User: The target is a ribbon-helix-helix domain-containing protein from Alphaproteobacteria.

Target sequence: MSLIKRSFSLSGHRTSVALEPEFWTMLTNIASGQSQTLAQLIAMVDASRNPDRPLASALRVLALEAALRMAGIKQAEQS

Starting antibody Fv, numbered sequentially along each chain: VH: EVTLKESGPALVKPTQTLTLTCTFSGFSLNKIGLSLGWIRQPPGKALEWLANIFVNDNKSYNPSLKNRLTISKDTSKNQVVLTMTNMDPVDTATYYCARNEYFGLDVWGQGTMVTVSS VL: DIQMTQSPSSLSASVGDRVTITCLASEDINNHLAWYQQKPGKAPKLLILAASNLASGVPSRFSGSGSGTDYTLTISSLQPEDFATYYCQQSGGRALTFGGGTKVEIK

Advisor: Every structure and binding effect here is a computed prediction, not a measurement.

User: Evaluate the effect of heavy-chain F103->D on predicted affinity for the target.

Advisor: Heavy-chain F103, in CDR-H3, rests against target A66 and M70. Predicted affinity drops sharply. The mutant has no reliable bound pose, probably because a small, charged aspartate cannot replace a ring on this nonpolar helical surface.

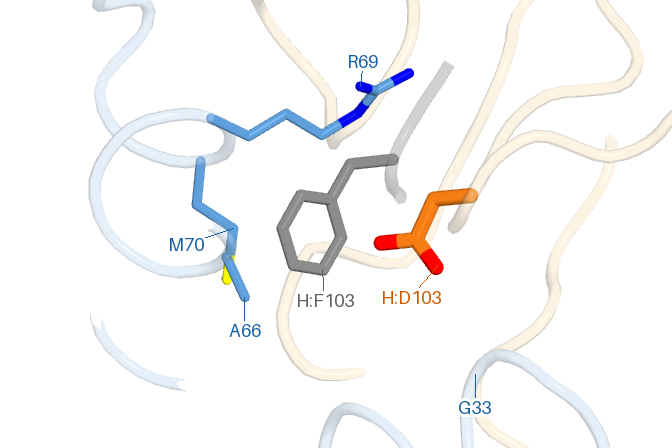
Heavy-chain F103->D is shown with target G33, A66, R69 and M70, with the old side chain gray, the new one orange and target residues blue. Throughout, dashed lines are the polar contacts of just the one model drawn; the text follows the consensus of the predictions, so the two can differ.

User: With light-chain R94->N, is the binder expected to become less sticky?

Advisor: Light-chain R94, in CDR-L3, only grazes target S35. The mutant is predicted to be about equally sticky. Asparagine grazes the same residue, suggesting that the arginine's charge contributes little here.

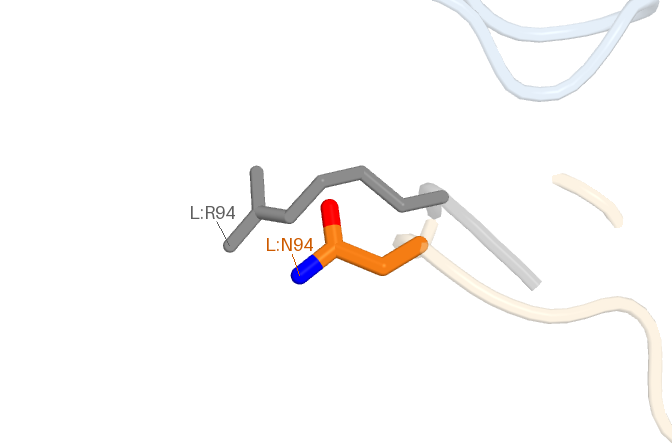
Light-chain R94->N is shown with the old binder laid onto the new pose.

User: Is it predicted to bind better with heavy-chain L34->T, N56->P and Y102->R?

Advisor: Heavy-chain L34 in CDR-H1 brushes target Q34, and heavy-chain N56 in CDR-H2 meets target M44. Heavy-chain Y102 in CDR-H3 lies against target L62, E65, A66 and R69, hydrogen-bonding to E65. Predicted binding is far worse, and no convincing pose emerges. Replacing the ring with a positive charge beside target R69 is a plausible cause, though the other changes may contribute.

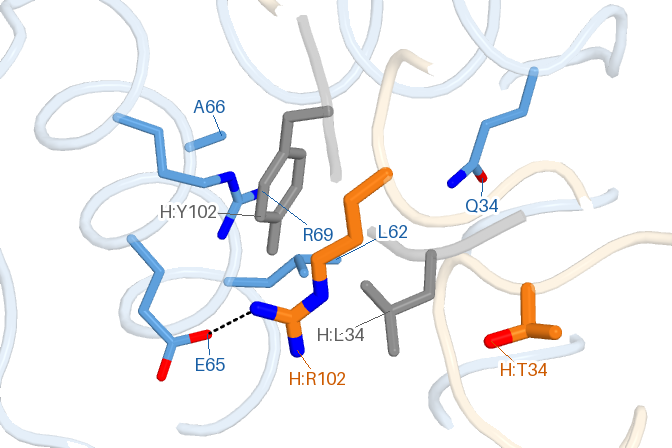
Heavy-chain Y102->R and L34->T are shown with target Q34, L62, E65, A66 and R69.

User: Should I prioritize heavy-chain G33->Q and N56->M with light-chain N53->W?

Advisor: Heavy-chain G33 in CDR-H1 skims target Q34, and heavy-chain N56 touches target M44. Light-chain N53 in CDR-L2 contacts target M70 and hydrogen-bonds to its backbone. There is no particular reason to prioritize it; predicted binding is essentially unchanged. Glutamine makes a backbone hydrogen bond to target Q34, methionine adds target A47, and tryptophan keeps the packing without the hydrogen bond. Losses elsewhere, including the bond from heavy-chain I32 to target Q34, may offset the gains.

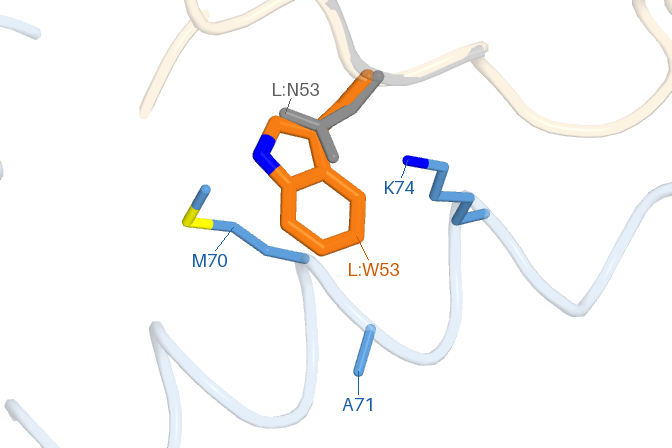
Light-chain N53->W is shown with target M70, A71 and K74, the old binder laid onto the new pose.

User: Evaluate the effect of heavy-chain E101->D on computed affinity.

Advisor: Heavy-chain E101, in CDR-H3, lies against target R69 and forms a salt bridge with it. There is no discernible effect on predicted affinity. Aspartate keeps both interactions, so either acid seems able to reach.

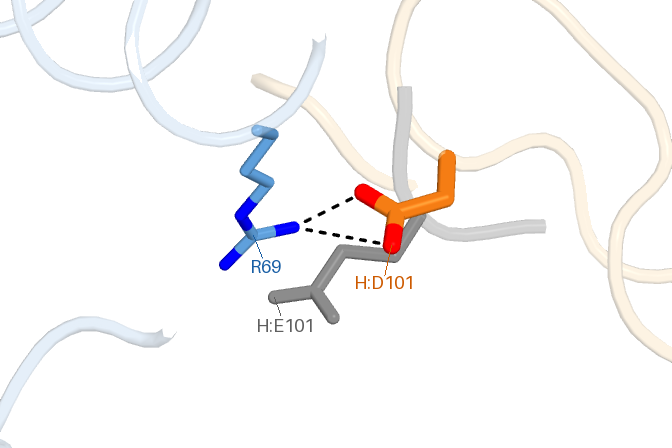
Heavy-chain E101->D is shown with target R69.

User: With heavy-chain N56->L and E101->Y plus light-chain N53->M, is it predicted to become less sticky?

Advisor: In the parent, these residues respectively touch target M44, pair with target R69 and hydrogen-bond to target M70. Modelled stickiness is about equal. Leucine spreads over target M44, A47 and S48, while tyrosine and methionine keep their neighbors but lose the salt bridge and hydrogen bond. Added packing may balance the lost polar contacts.

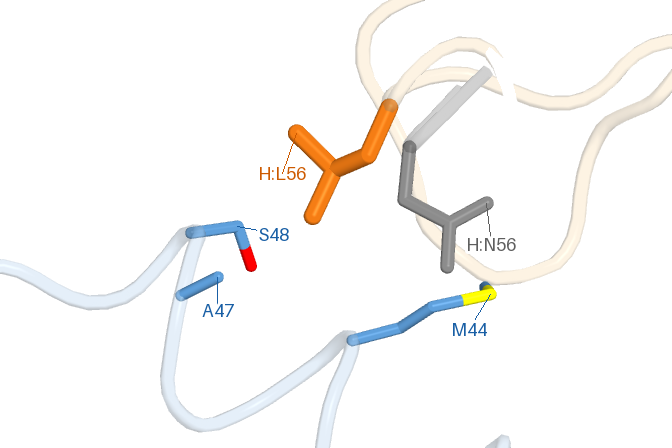
Heavy-chain N56->L is shown with target M44, A47 and S48, the old binder laid onto the new pose.

User: Is it expected to bind better with light-chain H32->L?

Advisor: Light-chain H32, in CDR-L1, has no consistent contact with the target. Yes, predicted binding is better, and this mutant becomes the parent. Leucine settles against target N29. Heavy-chain S35 and the backbone of heavy-chain Y102 gain hydrogen bonds to target Q34, while heavy-chain I32 loses its own. A nonpolar side chain probably seats this loop better against the target helix.

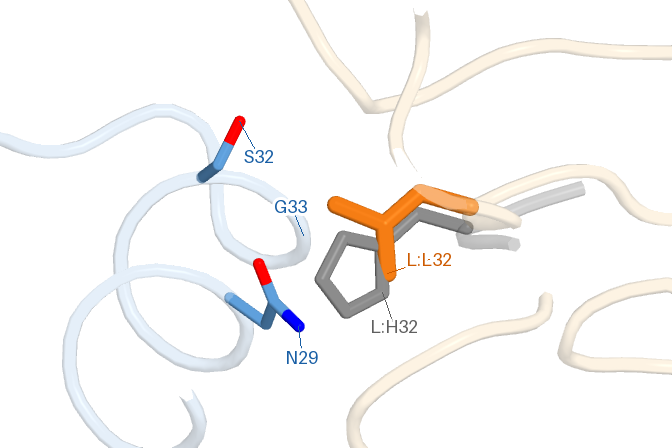
Light-chain H32->L is shown with target N29, S32 and G33, the old binder laid onto the new pose.

User: Should I prioritize heavy-chain F27->Y?

Advisor: Heavy-chain F27, in CDR-H1, makes no lasting target contact. Nothing argues for the change, as expected binding hardly moves. Tyrosine does not engage the target either. Heavy-chain S60 gains a hydrogen bond to the target S35 backbone, while the newly formed bonds to target Q34 disappear, possibly an even trade.

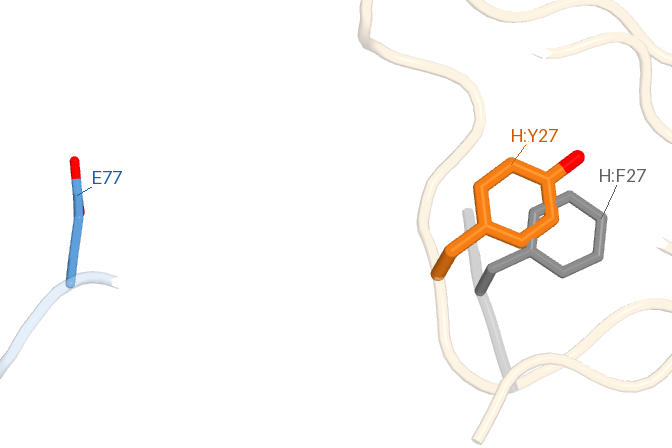
Heavy-chain F27->Y is shown with target E77.

User: Evaluate the effect of heavy-chain Y102->R alone.

Advisor: In this parent, the tyrosine covers target I30, L62, A66 and R69, and its backbone hydrogen-bonds to target Q34. Computed affinity decreases greatly, leaving no dependable pose. This change is therefore damaging by itself, likely because arginine fits the nonpolar patch poorly and repels target R69.

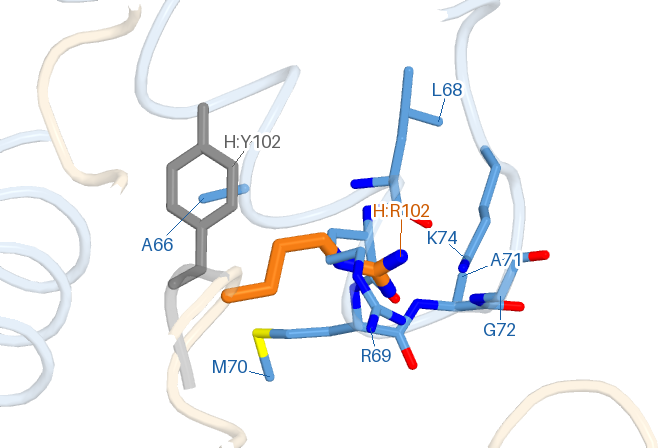
Heavy-chain Y102->R is laid onto the earlier design's pose, near target A66, L68, R69 and M70.

User: With heavy-chain F27->R, is it expected to become less sticky?

Advisor: The parent's phenylalanine has no regular partner on the target. No, predicted stickiness is about the same. Arginine finds no steady partner either, although heavy-chain S60 again bonds to the target S35 backbone. As with tyrosine, the position seems too peripheral to matter much.

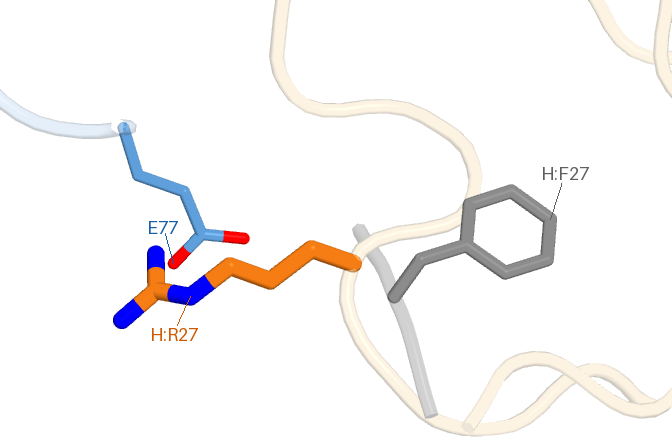
Heavy-chain F27->R is shown with target E77.

User: Is it predicted to bind better with heavy-chain V55->L and Y102->H plus light-chain S91->V?

Advisor: Heavy-chain V55 in CDR-H2 touches target M44, heavy-chain Y102 covers target I30, L62, A66 and R69, and light-chain S91 in CDR-L3 meets target G33. No, predicted binding is worse. Leucine loses target M44, histidine retains only target A66 and R69, and valine merely brushes target S32 and G33. Thinner packing probably explains the decline, but no single change can be blamed.

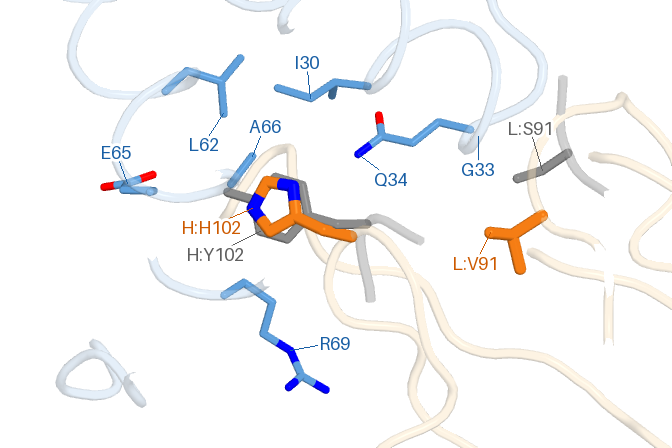
Heavy-chain Y102->H and light-chain S91->V are shown with target I30, G33, Q34, L62, A66 and R69.

User: Should I prioritize heavy-chain F54->H?

Advisor: Heavy-chain F54, in CDR-H2, leans on target Q34 and Q36. Yes, prioritize it; predicted binding rises greatly, making this the new parent. Histidine keeps that packing and hydrogen-bonds to target Q36 and the target Q34 backbone. Heavy-chain S60 and N100 gain bonds to target S35 and Q34 respectively, though heavy-chain D106 loses a salt bridge to target R69. A ring with polar nitrogens likely suits these glutamines better than a hydrocarbon ring.

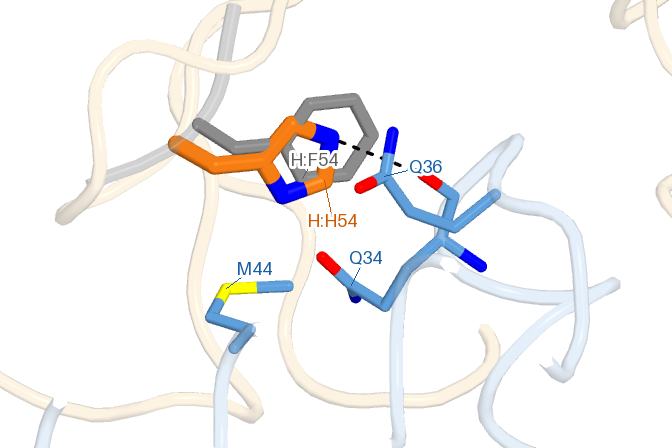
Heavy-chain F54->H is shown with target Q34, Q36 and M44.

User: Evaluate the effect of heavy-chain N100->S on modelled affinity.

Advisor: Heavy-chain N100, in CDR-H3, hydrogen-bonds to the target G33 backbone and, through both side chain and backbone, to target Q34. Predicted affinity decreases. Serine keeps only a side-chain bond to target Q34, and heavy-chain H54 loses its bond to target Q36. Serine is probably too short to sustain the network that the amide supports.

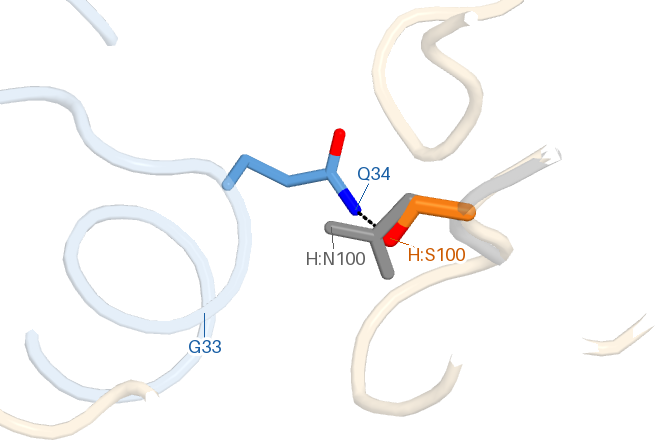
Heavy-chain N100->S is shown with target G33 and Q34.

User: With heavy-chain E101->D and Y102->T plus light-chain G93->S, is it expected to become less sticky?

Advisor: Heavy-chain E101 pairs with target R69, heavy-chain Y102 spans target I30, L62, E65, A66 and R69, and light-chain G93 in CDR-L3 skims target S32. Yes, it is predicted to be less sticky. Aspartate keeps the salt bridge and serine adds a backbone hydrogen bond to target S32, but threonine packs only against target I30. Since the aspartate alone is neutral in an earlier parent, the missing ring is the likeliest cause.

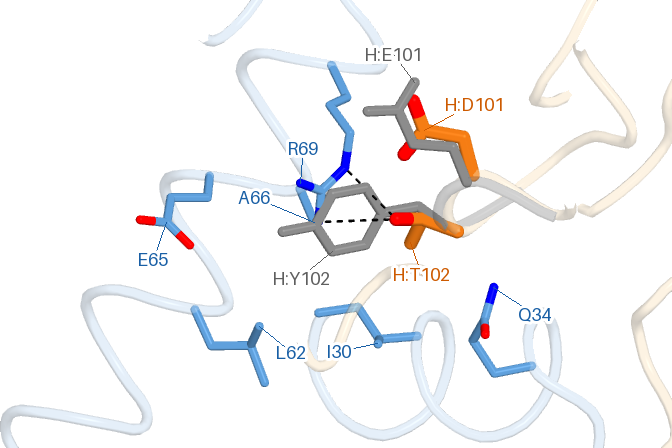
Heavy-chain Y102->T and E101->D are shown with target I30, Q34, L62, E65, A66 and R69.

User: Is it predicted to bind better with light-chain N53->A?

Advisor: Here light-chain N53 rests on target M70. No, modelled binding is about the same. Alanine keeps that contact, suggesting that a small side chain suffices. New contacts elsewhere, including a salt bridge from heavy-chain R99 to target E77, bring no evident benefit.

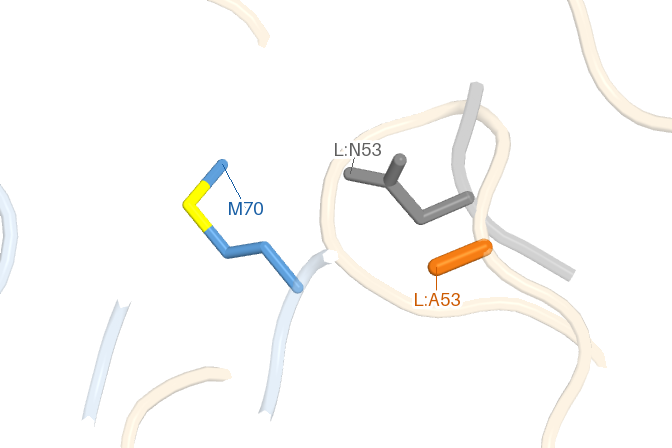
Light-chain N53->A is shown with target M70.

User: Should I prioritize heavy-chain Y102->F and G104->D with light-chain L49->I?

Advisor: Heavy-chain Y102 spans target I30, L62, E65, A66 and R69, while its CDR-H3 neighbor G104 has no steady contact. Light-chain L49, in the framework, grazes target R69 and M70. Yes, prioritize it; predicted binding rises, and all three changes enter the parent. Phenylalanine preserves the tyrosine's contacts, aspartate forms a salt bridge with target R69, and isoleucine sits more snugly against target R69 and M70. Charge pairing and closer packing may both help, but their contributions cannot be separated.

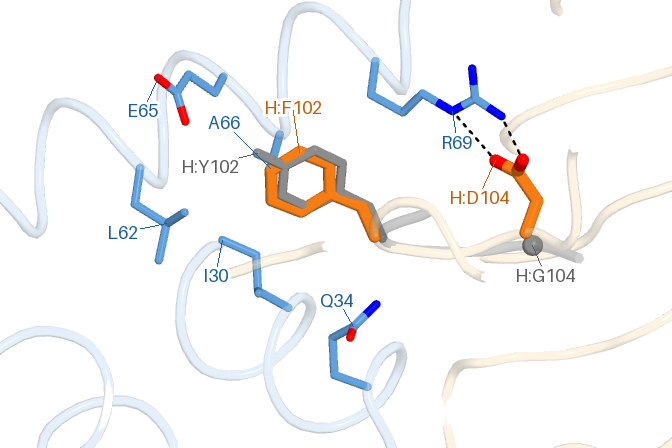
Heavy-chain Y102->F and G104->D are shown with target I30, Q34, L62, E65, A66 and R69.

User: Evaluate the effect of heavy-chain F27->L and S35->H with light-chain I49->L.

Advisor: Heavy-chain F27 has no stable contact, heavy-chain S35 in CDR-H1 hydrogen-bonds to target Q34, and light-chain I49 touches target R69 and M70. Predicted affinity falls steeply. Heavy-chain L27 remains unengaged, and light-chain L49 loses target M70. Histidine bonds to and presses against target Q34, while heavy-chain N100 loses its bonds to target G33 and Q34. The bulkier histidine may crowd that network, although this mutant does not isolate it.

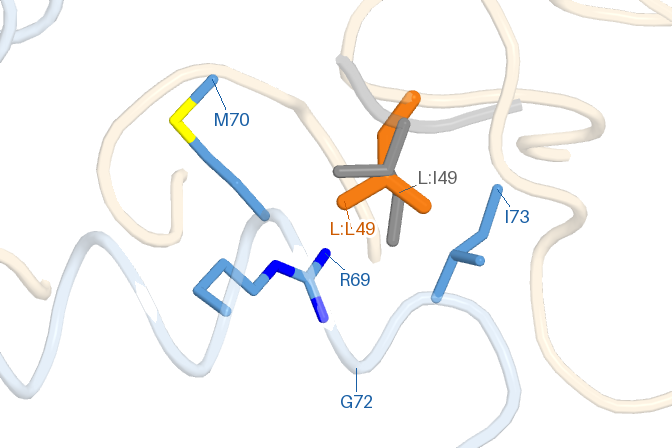
Light-chain I49->L is shown with target R69, M70, G72 and I73.

User: With heavy-chain S28->Y plus light-chain N53->S and S91->I, is it expected to become less sticky?

Advisor: Heavy-chain S28, in CDR-H1, has no persistent contact. Light-chain N53 bonds to the target M70 backbone and touches target A71, and light-chain S91 bonds backbone to backbone with target G33. Yes, predicted stickiness falls. Both light-chain replacements keep those contacts and tyrosine reaches target S79, but heavy-chain S60 loses its hydrogen bond to target Q36. These contacts do not clearly explain the decline.

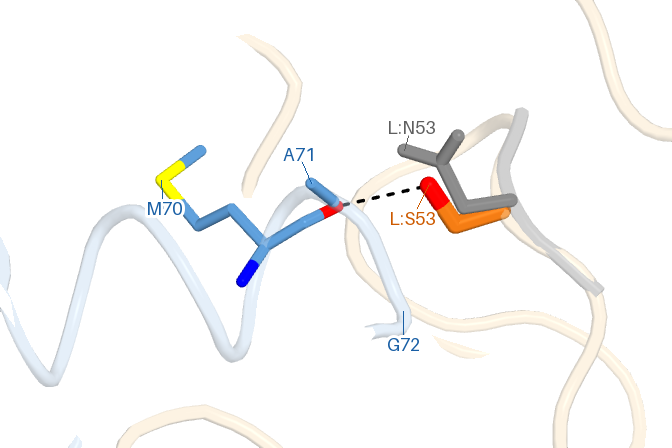
Light-chain N53->S is shown with target M70, A71 and G72.

User: Which design ranks best overall?

Advisor: The best carries heavy-chain F54->H, Y102->F and G104->D with light-chain H32->L and L49->I. It is predicted to bind far better than the starting design.

Its sequence is: VH: EVTLKESGPALVKPTQTLTLTCTFSGFSLNKIGLSLGWIRQPPGKALEWLANIHVNDNKSYNPSLKNRLTISKDTSKNQVVLTMTNMDPVDTATYYCARNEFFDLDVWGQGTMVTVSS VL: DIQMTQSPSSLSASVGDRVTITCLASEDINNLLAWYQQKPGKAPKLLIIAASNLASGVPSRFSGSGSGTDYTLTISSLQPEDFATYYCQQSGGRALTFGGGTKVEIK

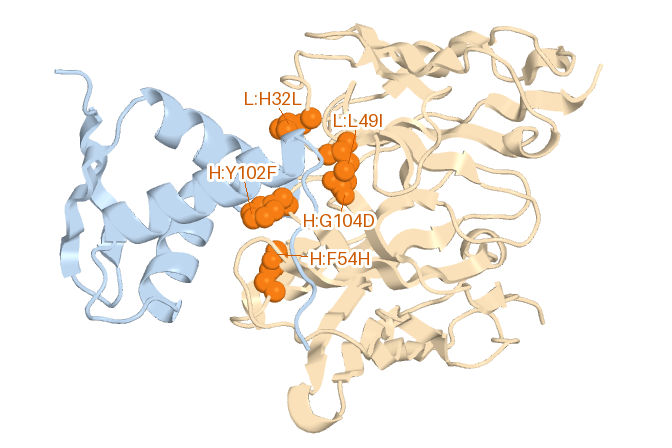
The whole final complex shows the target in pale blue, the binder in pale orange and side chains that differ from the start as orange spheres.

User: What does this target want from a binder?

Advisor: The predictions favor aromatic rings on the helical patch around target I30, L62, A66 and M70: phenylalanine or tyrosine at heavy-chain 102, and phenylalanine at heavy-chain 103. Leucine at light-chain 32 extends the packing to target N29. The best design also meets target R69 with acids at heavy-chain 101 and 104 and isoleucine at light-chain 49, though the first appears replaceable and the others are supported only in combination.

Along target G33 to Q36, the predictions favor well-fitted hydrogen-bonding side chains: histidine at heavy-chain 54, asparagine at heavy-chain 100 and probably a small serine at heavy-chain 35. Heavy-chain 27 and light-chain 53 appear more tolerant.

The predictions disfavor arginine at heavy-chain 102, aspartate at heavy-chain 103 and serine at heavy-chain 100. Less certainly, because the evidence comes from combined changes, they argue against smaller polar residues at heavy-chain 102, bulk at heavy-chain 35 and branched nonpolar residues at light-chain 91.